The target was a bacterial PIN domain-containing protein, and the sequence used may represent a single domain of it. The binder was a nanobody of 116 residues.

Target sequence: MKSVYLIDSVILIDHLNGIKEATDWLLKNSERSVISVISRAEILAGIDQIDLKSTRLFLNTFQCYSIDEKIADKAAELRKKFRWKLPDAFQAAFAELNKISLVTRNTKDFRPEKHAFVFIPYTL

Starting nanobody: QVQLQESGGGLVQAGGSLRLSCAASGNTDSIVLMGWYRQAPGKEREFVAGILIFVITYADSVKGRFTISRDNAKNTVYLQMNSLKPEDTAVYYCAALSAETRRRYWGQGTQVTVSS

Predicted structure:
Amino acid sequence: MKSVYLIDSVILIDHLNGIKEATDWLLKNSERSVISVISRAEILAGIDQIDLKSTRLFLNTFQCYSIDEKIADKAAELRKKFRWKLPDAFQAAFAELNKISLVTRNTKDFRPEKHAFVFIPYTL
Amino acid sequence: QVQLQESGGGLVQAGGSLRLSCAASGNTDSIVLMGWYRQAPGKEREFVAGILIFVITYADSVKGRFTISRDNAKNTVYLQMNSLKPEDTAVYYCAALSAETRRRYWGQGTQVTVSS
Repeated sequence: MKSVYLIDSVILIDHLNGIKEATDWLLKNSERSVISVISRAEILAGIDQIDLKSTRLFLNTFQCYSIDEKIADKAAELRKKFRWKLPDAFQAAFAELNKISLVTRNTKDFRPEKHAFVFIPYTL
Repeated sequence: QVQLQESGGGLVQAGGSLRLSCAASGNTDSIVLMGWYRQAPGKEREFVAGILIFVITYADSVKGRFTISRDNAKNTVYLQMNSLKPEDTAVYYCAALSAETRRRYWGQGTQVTVSS
């Protein structure tokens, strides 16, 4: 099955914090979803040591996109054009170059009426 | 690579209780989800309850009546079903998701029948 979703860090954080909407979304959609090394790093950096092993196992259930020069060049272009922070620019670059949706709650930077790749899975 | 064996199903009167068990064997160290789904005649399989990493979640229809728990030493997950209703009648399937294979594994199912 082809992946159609790139999961942004905020959705994973919501799940780990026990937000039901995030857990429900992940249970339904995880087989069609990937993450990136950006989200992997952000999640692992923010988790307590006692939860590190189980969180790493959780992240391992997703295919994880790596940064290469093509992604880096696209992220630079998007950051320059939209003035997104570099991590957000990388997430957008992954979504655009792989022709998949970025699943996020970050509507401050990622407004679906302006950017076709944005998907908002739930409102809290 | 992961094998699941359910037990504990049966016939019970409405308002009664049952406890389902699911023992996992094989390569169990990489299991990130263990939980329960159910399928009533003529309906699609639906999620009931699960432990995804350290987060427990329930379908709305069973919240407050069903409790999921896990015994890590036995690689076994339990579903305590209280206040059972005829609508809970279904085949209940244990499921496990492996981080190693990235595959979901299913048990053979156990029938739960709730009579009025």

The site was largely helical, with the target's hydrophobic Leu16, Leu27, Leu57 and Phe58 lying among polar residues such as His15, Lys20, Thr23 and Thr61. The starting nanobody engaged it through all three binding loops (CDR1, CDR2 and CDR3) and the framework, whose Asp60 formed a salt bridge with target Lys20. Numbering is sequential along each chain rather than by an antibody scheme.

All structures and outcomes were computed predictions, untested by experiment. A script chose the replacements, all in the nanobody, and each candidate was built on and compared with the current lead, initially the starting design.

## Candidate 1: positions 33 and 54

The first candidate combined p.Leu33Tyr in CDR1 with p.Phe54Leu in CDR2. Leu33 had rested on target Leu27, and Phe54 on target Leu16 and Asp51. It ranked lower, and no reliable complex was predicted. Either a bulkier, more polar residue at 33 or the loss of the ring at 54 could have been responsible.

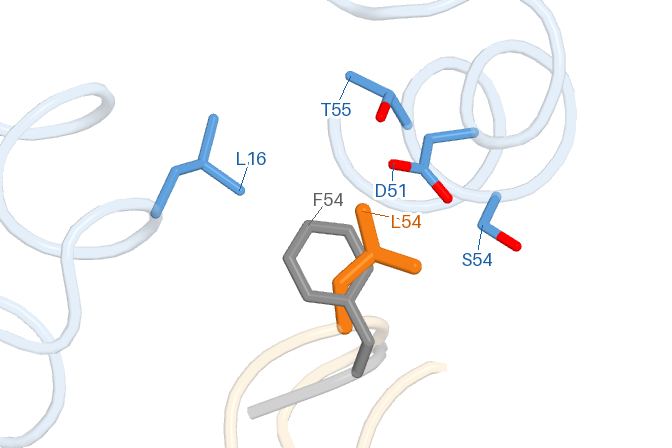
The p.Phe54Leu replacement near target Leu16 and Asp51, with the old side chain in gray, the new one in orange and target residues in blue. Throughout, dashed lines are the polar contacts of just the one model drawn; only those that persist from model to model count as bonds in the text.

## Candidate 2: positions 55 and 57

In CDR2, p.Val55Leu and p.Thr57Tyr altered residues that touched target His15 and Thr23, respectively. The result was a poorer predicted binder with an uncertain placement. Both side chains grew, so crowding was a possible cause.

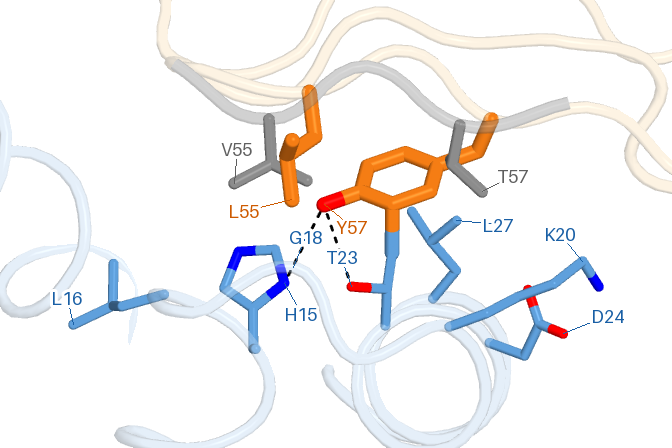
The p.Val55Leu and p.Thr57Tyr replacements near target His15, Lys20 and Thr23.

## Candidate 3: position 52

The single replacement p.Leu52Trp enlarged a CDR2 residue lying against target His15 and Phe58. It was predicted to be advantageous, and this candidate became the current lead. Trp52 kept those partners and also reached target Leu26 and Leu27, suggesting that its broad indole ring covered hydrophobic surface that leucine had left open. Elsewhere, nanobody Val55, Ala99 and Arg102 gained contacts with target Leu16, Asn60 and Gln63, respectively.

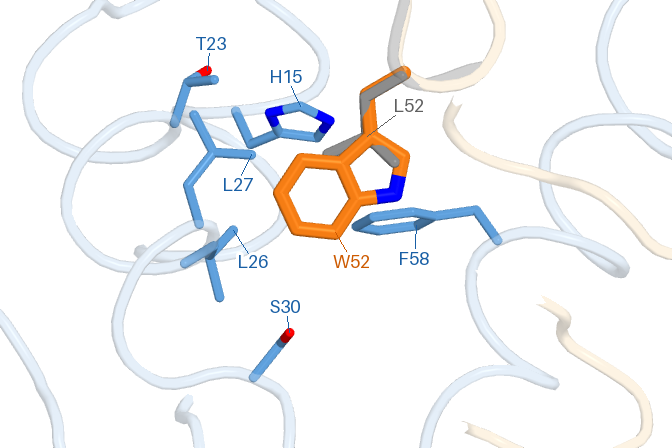
The p.Leu52Trp replacement among target His15, Leu26, Leu27 and Phe58.

## Candidate 4: positions 57 and 102

Here p.Thr57Ile accompanied p.Arg102Phe in CDR3. Thr57 had touched target Thr23, while Arg102 hydrogen-bonded to the backbone of target Asn60 and lay along Thr61, Phe62 and Gln63. The candidate ranked far lower and could not be placed with confidence. Phenylalanine cannot donate arginine's hydrogen bond, which may have mattered, although isoleucine also removed a polar group.

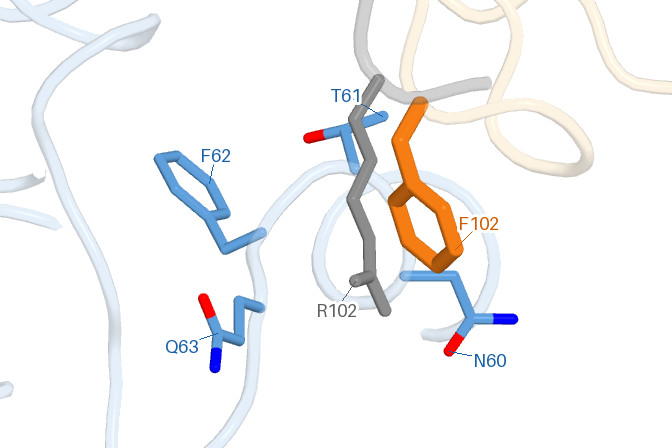
The p.Arg102Phe replacement beside target Asn60, Thr61, Phe62 and Gln63.

## Candidate 5: positions 54 and 57

With p.Phe54Met and p.Thr57Asn, the residue touching target Leu16 and Asp51 changed along with the one touching target Thr23. The pair was predicted to be severely damaging, leaving no dependable pose. Flexible methionine may have substituted badly for a flat ring, but its effect was inseparable from that of asparagine.

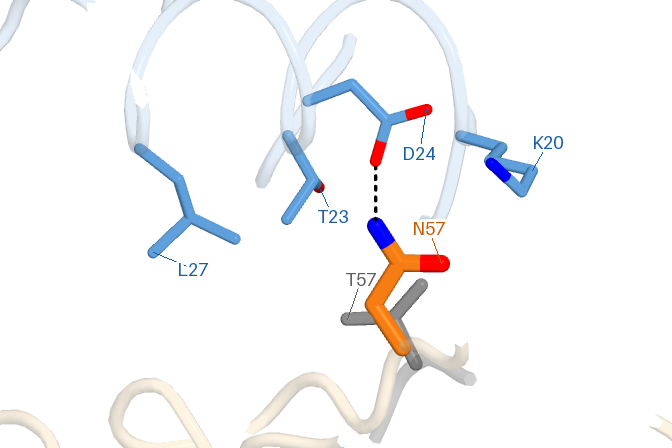
The p.Thr57Asn replacement near target Lys20, Thr23 and Asp24.

## Candidate 6: positions 54 and 99

This candidate paired p.Phe54Leu, opposite target Leu16 and Asp51, with p.Ala99Met in CDR3, where alanine met target Leu57 and Asn60. It was a much poorer predicted binder, and its orientation was unresolved. Every departure from an aromatic residue at 54 had so far accompanied a decline, though methionine might also have overfilled the space at 99.

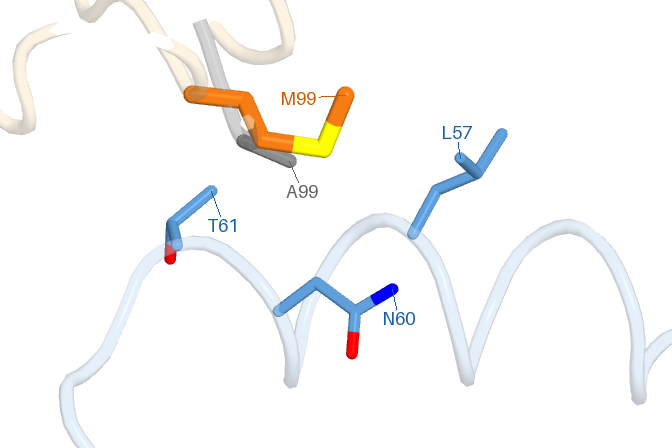
The p.Ala99Met replacement near target Leu57, Asn60 and Thr61.

## Candidate 7: positions 52 and 53

The reversion p.Trp52Leu was combined with p.Ile53Phe. Trp52 had spanned target His15, Leu26, Leu27 and Phe58, and its CDR2 neighbour Ile53 touched target Ser54 and Phe58. This combination ranked far worse, without a trustworthy complex. Because the starting design had docked with leucine at 52, the larger residue at 53 probably added to the cost of losing tryptophan.

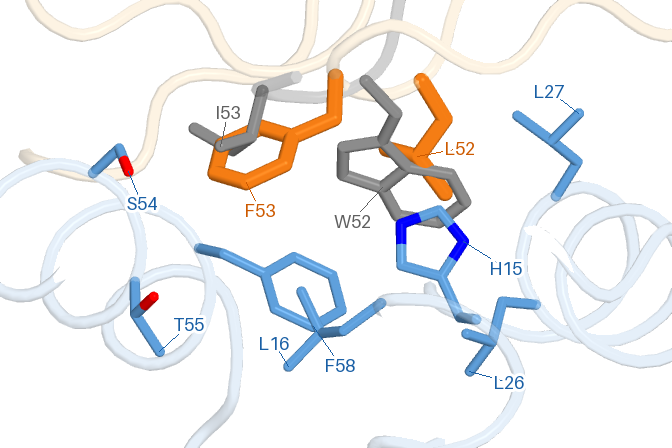
The p.Trp52Leu and p.Ile53Phe replacements near target His15, Leu27, Ser54 and Phe58.

## Candidate 8: position 55

The replacement p.Val55Ile added a methylene group to a residue touching target His15 and Leu16. It ranked lower. Ile55 retained only His15, and nanobody Phe54 left target Leu16 and Asp51 for Ser54, while Trp52 gained target Phe62. The extra bulk apparently shifted the loop, consistent with the earlier decline involving leucine at 55.

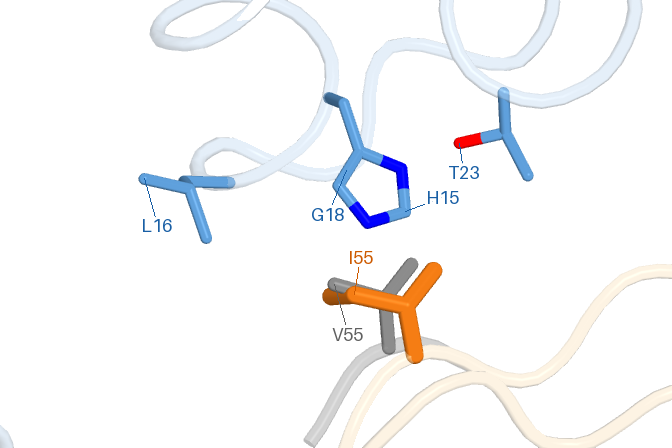
The p.Val55Ile replacement near target His15 and Leu16.

## Candidate 9: positions 52 and 102

Next, p.Trp52His altered the ring against target His15, Leu26, Leu27 and Phe58, and p.Arg102Leu the side chain bonded to the backbone of target Asn60. A much poorer predicted binder resulted, with no convincing arrangement of the chains. Reduced hydrophobic coverage and the missing hydrogen bond donor were both plausible causes.

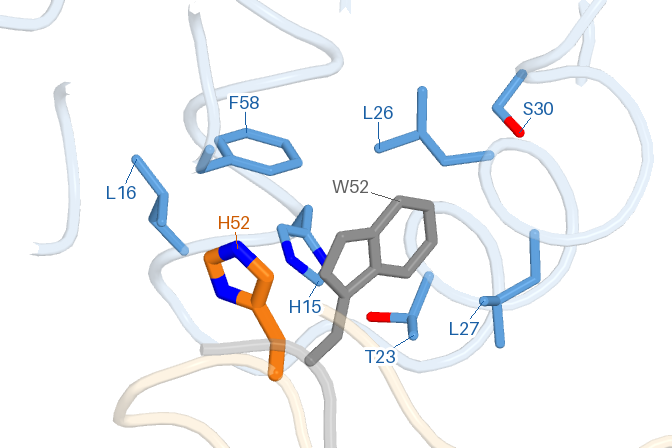
The p.Trp52His replacement among target His15, Leu26, Leu27 and Phe58.

## Candidate 10: positions 57 and 104

The replacements were p.Thr57His, opposite target Thr23, and p.Arg104Tyr in CDR3, where arginine only grazed target Leu27, Ser30 and Glu31. The candidate ranked far higher and became the current lead. His57 packed against target Lys20 and Thr23 and hydrogen-bonded to Asp24. Tyr104 settled against target Glu31, and Trp52 gained target Thr23. A compact ring able to donate a hydrogen bond seemed to suit the polar patch opposite 57, but neither replacement could be credited alone.

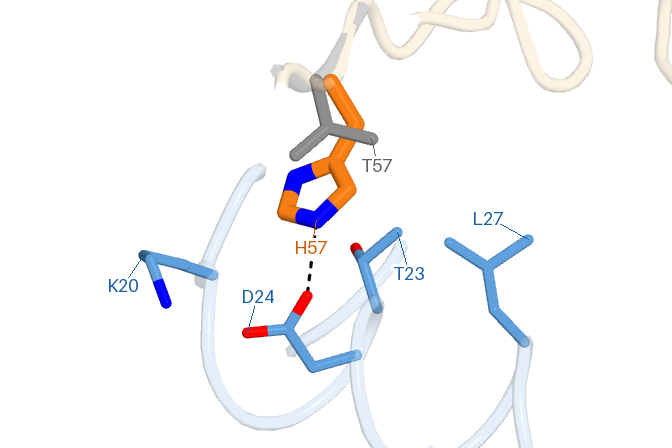
The p.Thr57His replacement near target Lys20, Thr23 and Asp24.

## Candidate 11: position 31

In CDR1, p.Ile31Arg changed a residue with no persistent target contact. It was predicted to be strongly damaging. Arg31 likewise found no steady partner. Nanobody Val32 gained target Phe58, but Tyr104 lost target Glu31, and Arg102 lost a hydrogen bond that it made to the backbone of target Phe62 in the current lead. Direct contacts did not explain the decline, so an indirect effect on loop shape was possible.

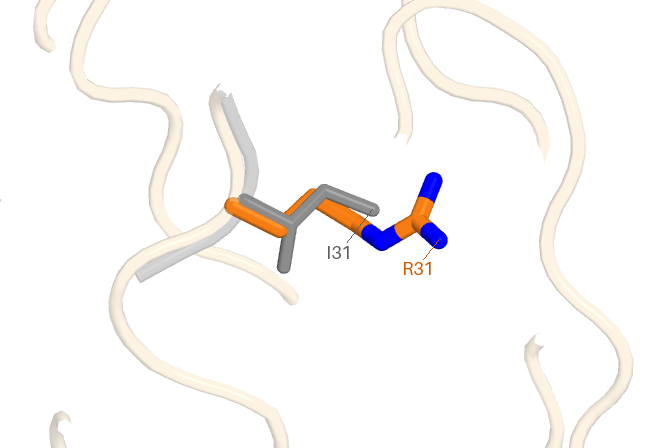
The p.Ile31Arg replacement, with no target residue close enough to be drawn.

## Candidate 12: positions 53 and 102

Asparagine entered twice, through p.Ile53Asn and p.Arg102Asn. Ile53 had packed against target Ser54 and Phe58, and Arg102 had bonded to the backbone of target Asn60 and Phe62. The candidate ranked much worse, and its binding mode was indeterminate. Asparagine was probably too polar for the first position, too short for the second, or both.

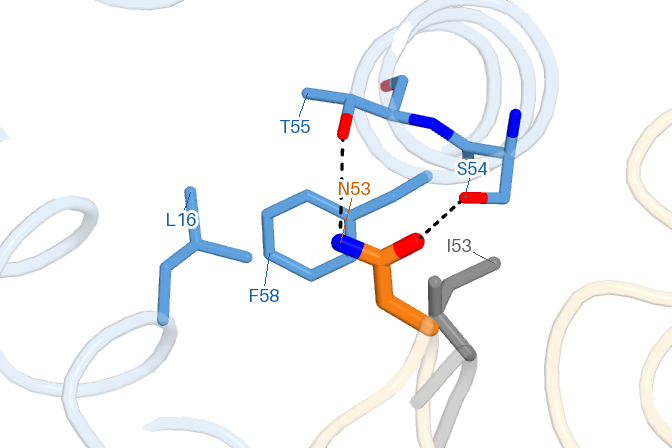
The p.Ile53Asn replacement near target Ser54 and Phe58.

## Candidate 13: positions 99 and 104

Within CDR3, p.Ala99Glu and p.Tyr104Ser changed the residues touching target Leu57 and Glu31, respectively. Together they gave a far poorer predicted binder that lacked a well-defined pose. A larger, charged group beside leucine may have been costly, as may the removal of the tyrosine ring.

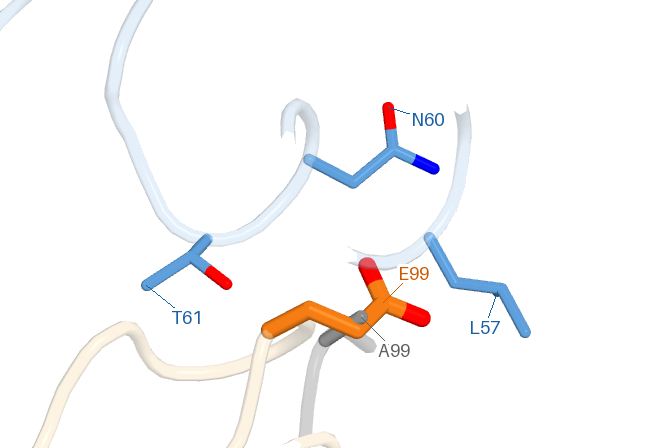
The p.Ala99Glu replacement near target Leu57, Asn60 and Thr61.

## Candidate 14: position 52

On its own, p.Trp52Gln exchanged the residue contacting target His15, Thr23, Leu26, Leu27 and Phe58. The exchange was predicted to be highly damaging, and no credible complex remained. Together with the leucine and histidine variants, this suggested that the patch favored a large hydrophobic surface.

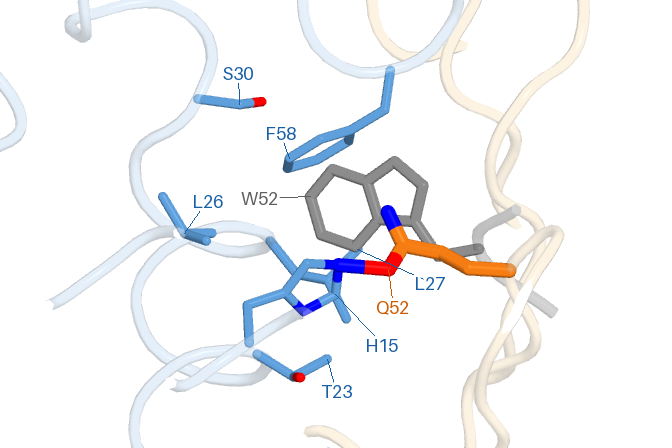
The p.Trp52Gln replacement among target His15, Thr23, Leu26, Leu27 and Phe58.

## Candidate 15: positions 57 and 99

Here p.His57Glu affected the contacts with target Lys20, Thr23 and Asp24, and p.Ala99Ser that with target Leu57. The candidate ranked far lower, its position on the target uncertain. Although glutamate might have paired with target Lys20, repulsion from Asp24 could have outweighed this. Serine also brought polarity to a hydrophobic contact.

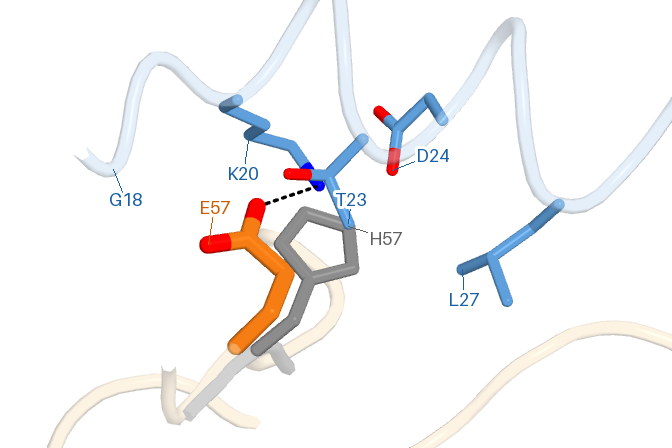
The p.His57Glu replacement near target Lys20, Thr23 and Asp24.

## Candidate 16: positions 54 and 57

This candidate carried p.Phe54Asn, facing target Leu16 and Asp51, and p.His57Tyr, facing target Lys20, Thr23 and Asp24. It was a much poorer predicted binder and did not dock reliably. Asparagine removed the aromatic surface at 54, and tyrosine may have been too long at 57, though neither was tested alone.

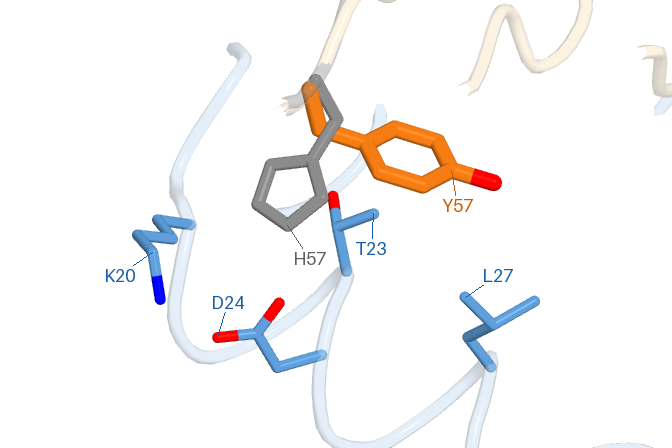
The p.His57Tyr replacement near target Lys20, Thr23 and Asp24.

## Candidate 17: positions 54 and 103

The replacement p.Phe54Trp, again opposite target Leu16 and Asp51, came with p.Arg103Lys at a CDR3 position lacking stable target contacts. The pair ranked better and was carried into the current lead. Trp54 preserved the packing and added a hydrogen bond to the backbone of target Leu16, whereas Lys103 remained unengaged and Trp52 lost target Thr23. The indole NH, absent from phenylalanine, offered the likeliest explanation, although a contribution from lysine could not be excluded.

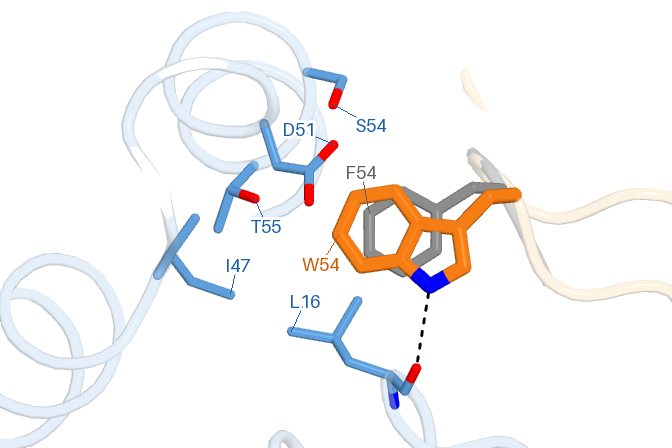
The p.Phe54Trp replacement near target Leu16, Ile47 and Asp51.

## Candidate 18: position 102

The replacement p.Arg102Met changed a residue that bonded to the backbone of target Asn60 and Phe62 and packed against Thr61 and Gln63. It ranked worse. Met102 lay against target Thr61 and Phe62 but formed no hydrogen bonds, suggesting that arginine's guanidinium group contributed something that packing alone could not supply.

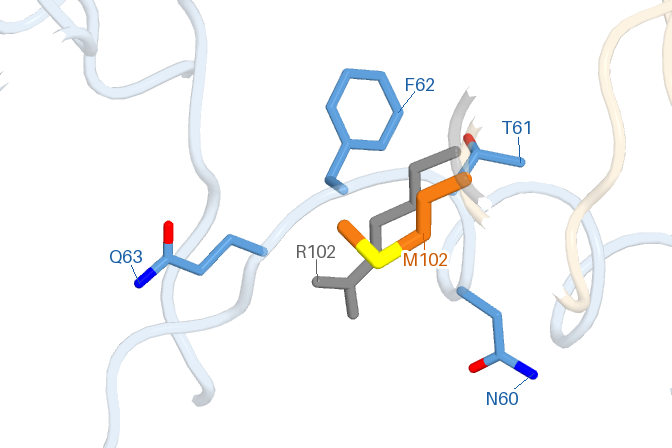
The p.Arg102Met replacement beside target Asn60, Thr61, Phe62 and Gln63.

## The final design and the target's preferences

Candidate 17 was the best overall, carrying p.Leu52Trp, p.Phe54Trp, p.Thr57His, p.Arg103Lys and p.Arg104Tyr. It ranked far higher than the starting design, and its interface was predicted with confidence.

Final nanobody: QVQLQESGGGLVQAGGSLRLSCAASGNTDSIVLMGWYRQAPGKEREFVAGIWIWVIHYADSVKGRFTISRDNAKNTVYLQMNSLKPEDTAVYYCAALSAETRKYYWGQGTQVTVSS

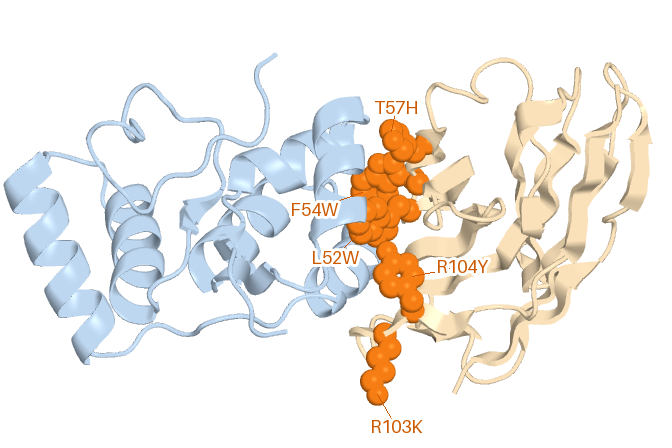
The final complex, with the target in pale blue, the nanobody in pale orange and side chains that differ from the start as orange spheres.

The predictions favored an interface centred on CDR2. The clearest preference was for tryptophan at nanobody position 52, covering target His15, Leu26, Leu27 and Phe58. They also favored an aromatic residue at 54, particularly tryptophan bonding to the backbone of target Leu16, and histidine at 57 bonding to target Asp24. In CDR3, they favored arginine at 102, reaching the backbone of target Asn60 and Phe62, and tyrosine at 104 against target Glu31. The evidence for 54, 57 and 104 came only from paired replacements.

Modest hydrophobic side chains appeared to suit the intervening positions: valine at 55 and, less certainly, isoleucine at 53 and alanine at 99. Nanobody Val32, Phe47, Asp60 and Leu97 completed the interface but were never varied.

The predictions argued against smaller or more polar residues at 52, loss of the ring at 54, extra bulk at 55 and removal of the arginine at 102. They also disfavored arginine in place of nanobody Ile31, even though that position made no steady contact with the target.